# Side-chain changes at an antibody interface with the FdxN element excision controlling factor protein

A glutamine at the end of a helix, contacted by both antibody chains, marked the centre of the site on the target, the bacterial FdxN element excision controlling factor protein. All structures and effects on binding were computed, not measured.

Target sequence: MDKLNHYRKIIHQILVPYSQIIYNNADIQNRLAFDPQNDQYLVISEGWQQNQRYHDCLIHLEIINEKIWVQCDNTEDGITKELLSAGIAKEDIVLGFHEPKIRQYTGFAVA

Starting antibody Fv: VH: QVQLVQSGAEVKKPGASVKVSCKASGYTFTKYFIHWVRQAPGQGLEWMGYIYIKYGGTKYNEKFKGKATMTSDTSASTAYMELSSLRSDDTAVYYCARSGLKLLALDYWGQGTTVTVSS VL: DIVMTQSPSTLSASVGDRVTITCKASQSIYFFLAWYQQKPGKAPKLLISDADVLQSGVPSRFSGSGSGTEFTLTISSLQPDDFATYFCQQTFLRPRTFGQGTKLEIK

Folding the sequences together gives this model.
Amino acid sequence: MDKLNHYRKIIHQILVPYSQIIYNNADIQNRLAFDPQNDQYLVISEGWQQNQRYHDCLIHLEIINEKIWVQCDNTEDGITKELLSAGIAKEDIVLGFHEPKIRQYTGFAVA
Amino acid sequence: QVQLVQSGAEVKKPGASVKVSCKASGYTFTKYFIHWVRQAPGQGLEWMGYIYIKYGGTKYNEKFKGKATMTSDTSASTAYMELSSLRSDDTAVYYCARSGLKLLALDYWGQGTTVTVSS
Amino acid sequence: DIVMTQSPSTLSASVGDRVTITCKASQSIYFFLAWYQQKPGKAPKLLISDADVLQSGVPSRFSGSGSGTEFTLTISSLQPDDFATYFCQQTFLRPRTFGQGTKLEIK
């Protein structure tokens, strides 16, 4: 029980700062879309770039069966490194953006 | 050791402008935000806005839009805040302070710059 | 804007007392709250980040607690160096608003 609450705290600590980054070269902002009741944590990049609508998921984390699933990671340096450095066990991280057959070669959990 | 050193006190007439500097040392300047915080005489702290140094993007408290302009010079490790069209109620101490992506709180502060606006 | 309300505005206490200062947010800020100490003529100093994380070099008599909308700063045994003004700040959303401050005075 303390482990999952600790993981939820780490998820907030890592994701909230992304909503506070301000880009100079585009009318783009990062917005949080958190549903803690279902352990869904998204950062959405949205705005306009050269008269074209920009709308994309920057980060999508969720907790499934006591593990953190990285469903989307479009960050420059990778969100998985931040999860590890914050103390989340490698066996509790699933790279959900990889198809299941590939996950066994990543060194992270398969499910 | 992290340090933020601000420019010295300024006395200005109404209608003038002032540019306060905040020189950073002891850390990688581009990895952090620089915030500006106002404290009028005998008053509390007011968050004015910040600049994310890596990208140069700024966000202002709506109260200070059009009044404050925040910039940086990464080659000089220095952030700036310019106040325009000064009025007597702009008299305050102005602080710069930093935050990062791993610690959102303001962990290091400049010594403050007193700006006095009087006729 | 998230309004941060501190209580009390002024607190008189003696050396050795246990002191508690509260900070209420107008909406949930989860745990994204910082506490600062400011002495006259000086810049604020960060004491506590993320509601309960004591900063390096801050005496262990300082502690923070709370989440959601209600937060407390506690000084377990007040020392002469602790007479100052204390501010909370939410770090969850922009603008990153401060509480109005609590002046802690020697009795």

Binder residues carry the prefix HC (heavy chain) or LC (light chain), and unprefixed residues belong to the target. Numbering is sequential along each chain.

The central glutamine was Gln20. The LC lay along the helix leading up to it, while the HC covered Pro17 and the loop from Ile21 to Tyr23. Each candidate was built from, and compared with, the best design so far.

## The Ile21 loop and its surroundings

The first candidate combined HC Tyr55→Asn, HC Lys102→His, LC Thr91→Ser and LC Phe92→Leu. HC Tyr55 had rested against Ile21 and Tyr23, and HC Lys102 had no stable partner. Both LC residues had hydrogen-bonded to Gln20 through their backbones, with LC Phe92 also touching Val16. The candidate ranked lower. HC Asn55 reached Asn24 and the Ile22 backbone, and LC Leu92 kept its predecessor's contacts, but LC Ser91 only grazed Gln20. Packing on Ile21 by HC Tyr52 and HC Leu101 also disappeared, so poorer hydrophobic coverage may have contributed.

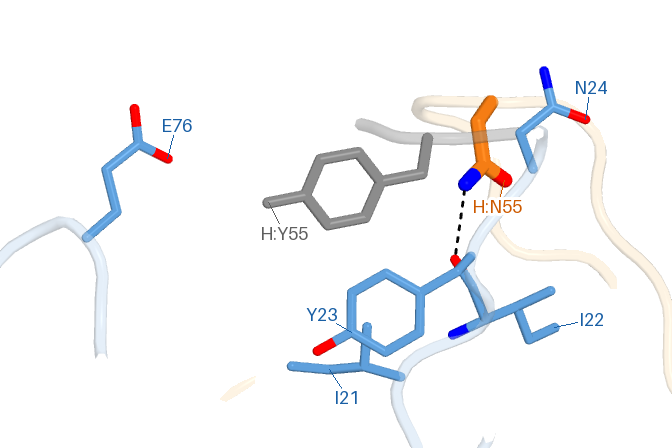
HC Tyr55→Asn beside target Ile21 to Asn24, with the old side chain gray, the new one orange and target residues blue. In every panel, a dashed line is a polar contact in that particular model; the text follows the consensus of the predictions, so the two can differ.

HC Leu101→Asn altered a side chain that had covered Pro17 and Ile21. The modelled interface deteriorated sharply, and no reliable binding arrangement emerged. Asparagine is close to leucine in size, which suggests that its polar amide was unsuited to this nonpolar patch.

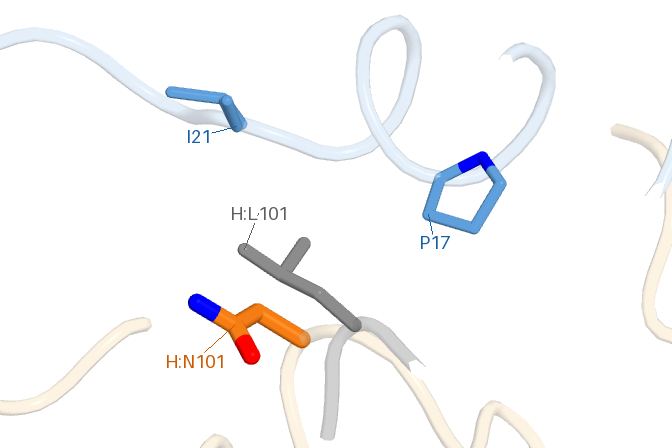
HC Leu101→Asn with target Pro17 and Ile21.

Next came HC Tyr52→Ile, HC Lys102→Thr, HC Leu104→Trp and LC Thr91→Ala. HC Tyr52 had touched Ile21, HC Leu104 had lain against Pro17 and Gln20, and LC Thr91 had bonded to Gln20. This combination ranked far lower and could not be placed with confidence. Tryptophan may have crowded the helix, although its effect was not isolated.

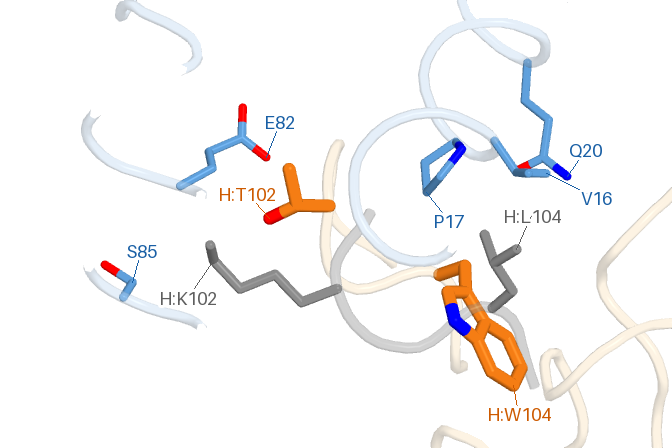
HC Leu104→Trp and HC Lys102→Thr near target Val16, Pro17, Gln20, Glu82 and Ser85.

Another candidate carried HC Tyr55→Arg, HC Lys102→Arg, HC Leu104→Met and LC Phe32→Tyr. Besides revisiting the HC contacts around Pro17 and Ile21, it changed an LC ring that had touched His12, Gln13 and Val16. The modelled interface deteriorated greatly. With the resulting geometry uncertain, the contacts could not identify a cause.

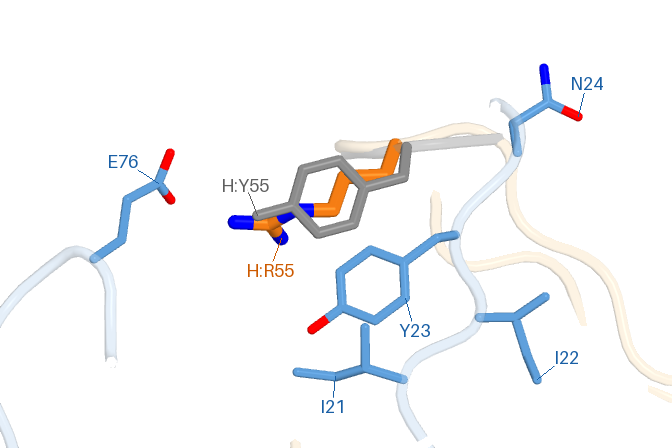
HC Tyr55→Arg, overlaid on the earlier design's pose, with target Ile21 to Asn24 and Glu76.

HC Phe33→Tyr, HC Tyr55→Asn, HC Thr58→Ile and LC Asp52→Ile were then tried together. HC Phe33 had contacted Gln20 and Ile21, HC Thr58 had brushed Ile22, and LC Asp52 had formed a salt bridge with Lys9. The result ranked much lower, with no dependable model of the complex. Removing the charged partner of Lys9 was one plausible cost.

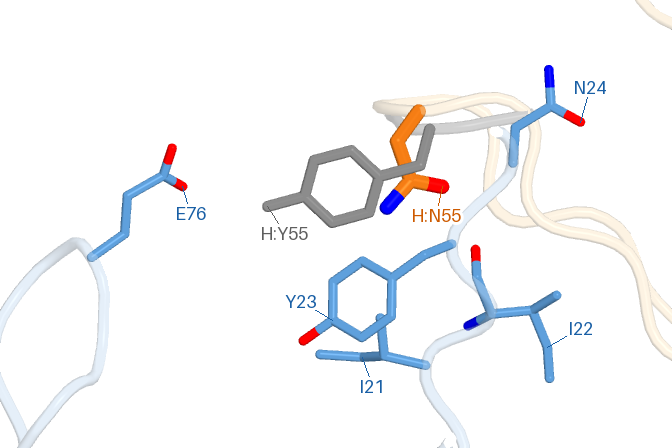
HC Tyr55→Asn, superimposed on the earlier design's pose, with target Ile21 to Asn24 and Glu76.

## The helix face from Lys9 to Tyr18

HC Phe33→Tyr returned alongside LC Tyr30→Asn, LC Phe31→Tyr and LC Phe32→Ser. These LC rings had all contacted His12, with LC Phe31 also spanning Lys9 and Gln13. The ranking was essentially unchanged, and the starting design was retained. HC Tyr33 hydrogen-bonded to the backbone of Gln20 and Ile22, while LC Ser32 and the backbone of LC Tyr31 bonded to His12. These polar gains may have offset packing lost at Pro17 and Ile21.

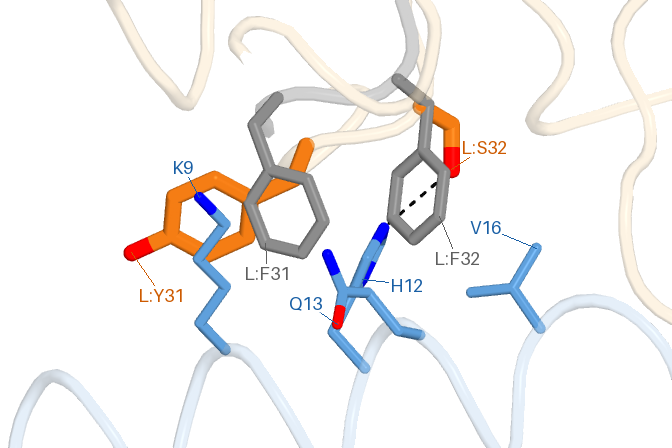
LC Phe31→Tyr and LC Phe32→Ser with target Lys9, His12, Gln13 and Val16.

HC Leu101→Met again changed the residue over Pro17 and Ile21. The modelled interface improved, and this candidate became the best design so far. Methionine preserved both contacts and added Tyr18. Its longer, flexible chain probably reached further across the patch while remaining nonpolar, unlike asparagine.

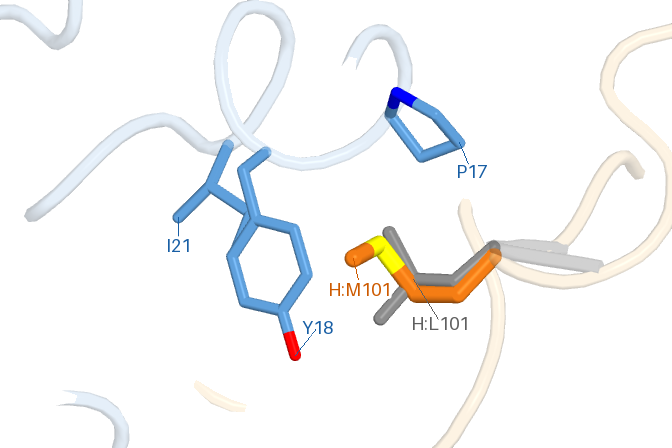
HC Leu101→Met with target Pro17, Tyr18 and Ile21.

On that background, LC Phe31→Asp replaced the ring lying across Lys9, His12 and Gln13. The candidate ranked far lower. Aspartate retained contact only with Lys9, and any attraction to that lysine apparently could not make up for the lost coverage of the helix.

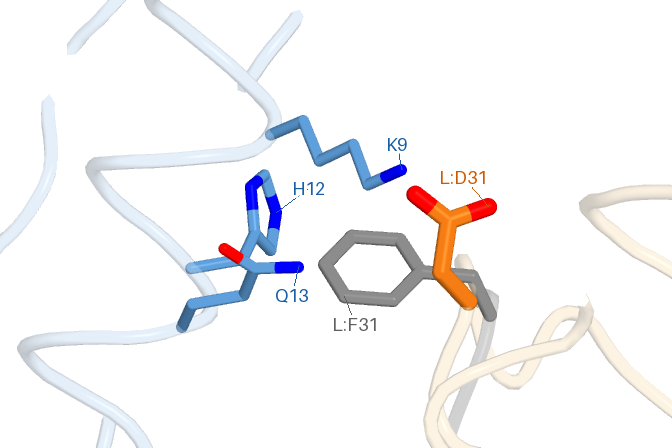
LC Phe31→Asp with target Lys9, His12 and Gln13.

The following candidate joined HC Thr28→Asp, HC Tyr55→Arg, HC Met101→Trp and LC Phe92→Trp. HC Thr28 had no lasting contact, HC Tyr55 and HC Met101 had shared Ile21, and LC Phe92 had touched Val16 and Leu32. A large deterioration of the modelled interface followed, leaving the binder's placement unresolved. The tryptophans may have been too bulky, but the other mutations could not be excluded.

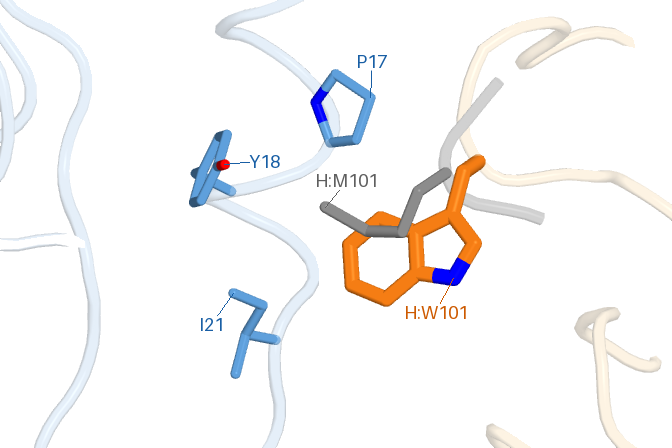
HC Met101→Trp with target Pro17, Tyr18 and Ile21.

LC Phe31→Ile put an aliphatic side chain where the ring had met Lys9, His12 and Gln13. It ranked much lower and yielded no trustworthy structure. Hydrophobicity alone therefore seemed insufficient. Together with the aspartate and tyrosine candidates, this pointed to a preference for a broad aromatic face.

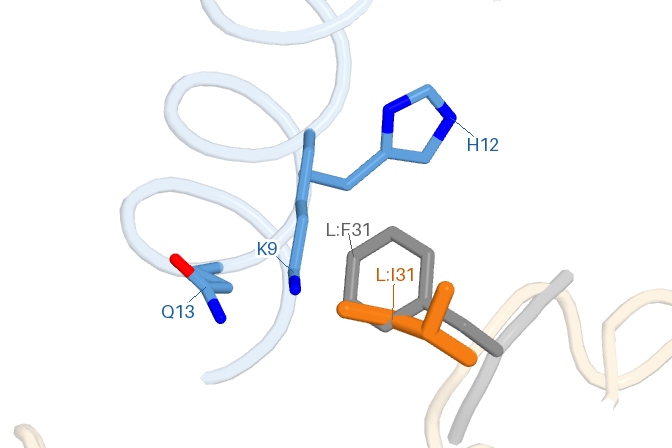
LC Phe31→Ile with target Lys9, His12 and Gln13.

## Val16, Gln20 and the rim of the site

LC Phe92→Ser exchanged the ring against Val16 and Leu32 for a small polar group. The modelled interface deteriorated markedly. The backbone hydrogen bond to Gln20 survived, but both nonpolar contacts vanished, and HC Tyr50 no longer packed against Gln20. The position appeared to need side-chain packing as well as its backbone bond.

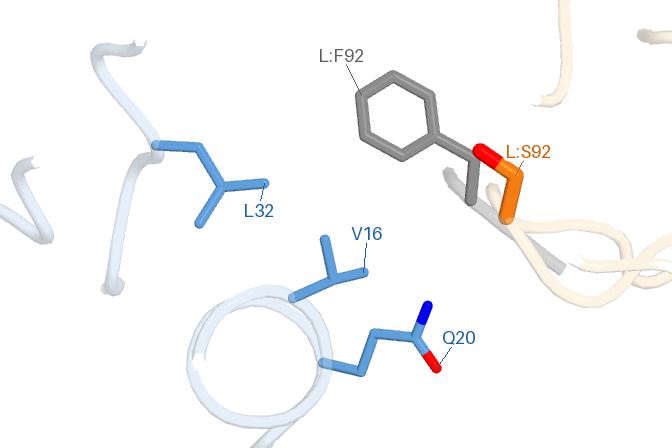
LC Phe92→Ser with target Val16, Gln20 and Leu32.

LC Phe92→Leu changed the same ring, accompanied by HC Gly56→Ala, LC Tyr30→Glu and LC Pro95→Thr. HC Gly56 had skimmed Asn24, LC Tyr30 had leaned on His12, and LC Pro95 had no persistent contact. This candidate ranked higher, and all its mutations were carried forward. LC Leu92 held Val16 and the Gln20 bond but not Leu32, and LC Arg94 gained packing against Gln20. LC Glu30 scarcely reached His12, while packing lapsed between HC Tyr50 and Gln20 and between LC Phe32 and Gln13. These mixed changes did not clearly explain the gain.

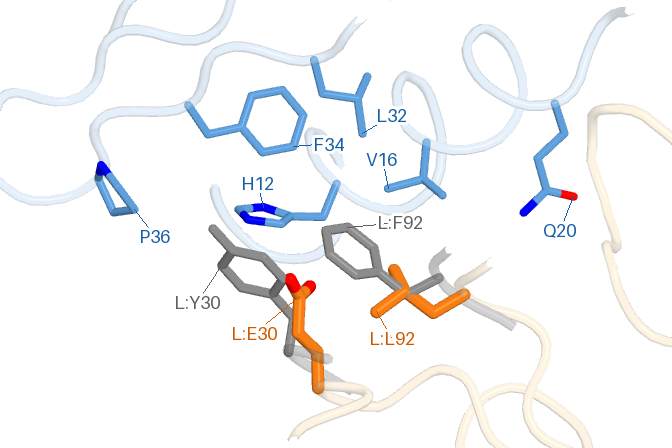
LC Phe92→Leu and LC Tyr30→Glu near target His12, Val16, Gln20 and Leu32.

HC Ala56→Gly reverted a residue in glancing contact with Asn24. The ranking held about level, so alanine stayed. Glycine made the same marginal contact, suggesting that the methyl group had contributed little to the preceding gain.

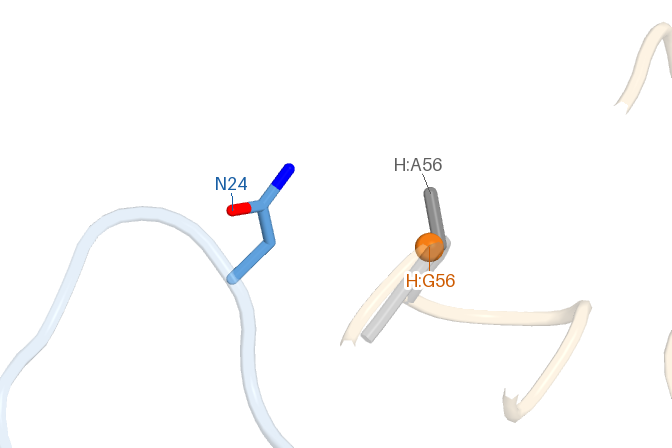
HC Ala56→Gly with target Asn24.

HC Phe33→Tyr was next combined with HC Ala56→Pro, HC Gly57→Ser and LC Phe32→Leu. The HC ring had contacted Gln20 and Ile21, the small residues had grazed Asn24, and the LC ring had touched His12 and Val16. The modelled interface deteriorated severely, and no convincing complex was obtained. Introducing proline while replacing an adjacent glycine may have distorted the HC loop, though neither was tested alone.

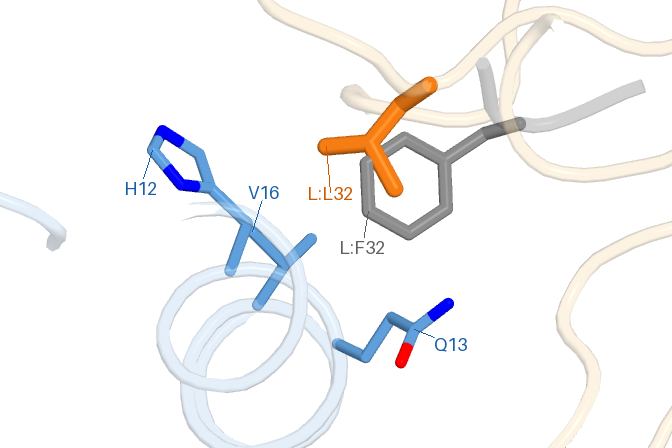
LC Phe32→Leu with target His12, Gln13 and Val16.

A further candidate comprised HC Tyr50→Leu, HC Lys102→Tyr, LC Phe32→Met and LC Arg96→Thr. HC Tyr50 and LC Arg96 had hydrogen-bonded to Gln20, HC Lys102 had brushed Ser85, and LC Phe32 had covered His12 and Val16. It ranked far lower, and its orientation on the target was unclear. Removing hydrogen-bond partners of Gln20 was a likely but unproven cause.

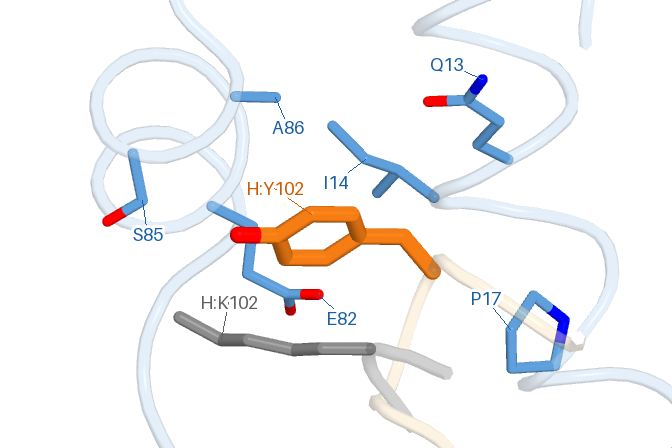
HC Lys102→Tyr near target Gln13, Pro17, Glu82 and Ser85.

## The interface as a whole

The best design overall carried HC Gly56→Ala, HC Leu101→Met, LC Tyr30→Glu, LC Phe92→Leu and LC Pro95→Thr. It ranked far higher than the starting design, and its interface was predicted with confidence.

Final sequence: VH: QVQLVQSGAEVKKPGASVKVSCKASGYTFTKYFIHWVRQAPGQGLEWMGYIYIKYAGTKYNEKFKGKATMTSDTSASTAYMELSSLRSDDTAVYYCARSGMKLLALDYWGQGTTVTVSS VL: DIVMTQSPSTLSASVGDRVTITCKASQSIEFFLAWYQQKPGKAPKLLISDADVLQSGVPSRFSGSGSGTEFTLTISSLQPDDFATYFCQQTLLRTRTFGQGTKLEIK

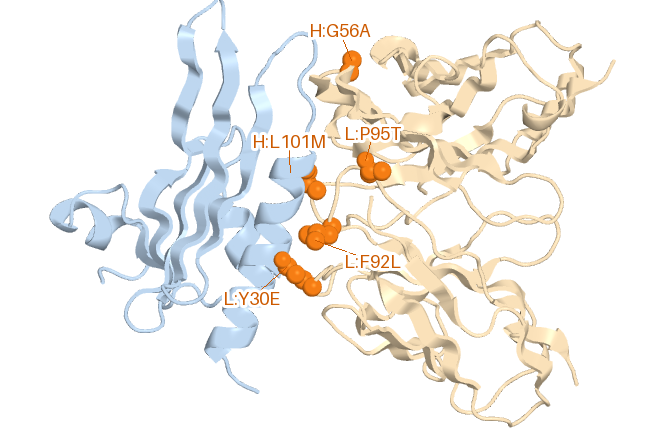
The final complex, with the target pale blue, the binder pale orange and side chains that differ from the start as orange spheres.

The predictions favored a flexible nonpolar side chain at HC 101, best met by methionine, over Pro17, Tyr18 and Ile21. They also favored an aromatic ring at LC 31 against Lys9 and His12, and leucine or phenylalanine at LC 92 against Val16. The best design kept hydrogen bonds to Gln20 from HC Tyr50, LC Arg96 and the backbone of LC 91 and 92, along with rings at HC 33, 52 and 55 around Ile21. Salt bridges joined HC Lys54 to Glu76 and LC Asp52 to Lys9. These retained features were not tested individually.

The clearest changes to avoid were asparagine at HC 101, serine at LC 92 and loss of the ring at LC 31. Tryptophan near the centre of the site and replacement of HC Tyr55 were also disfavored, but were seen only alongside other mutations.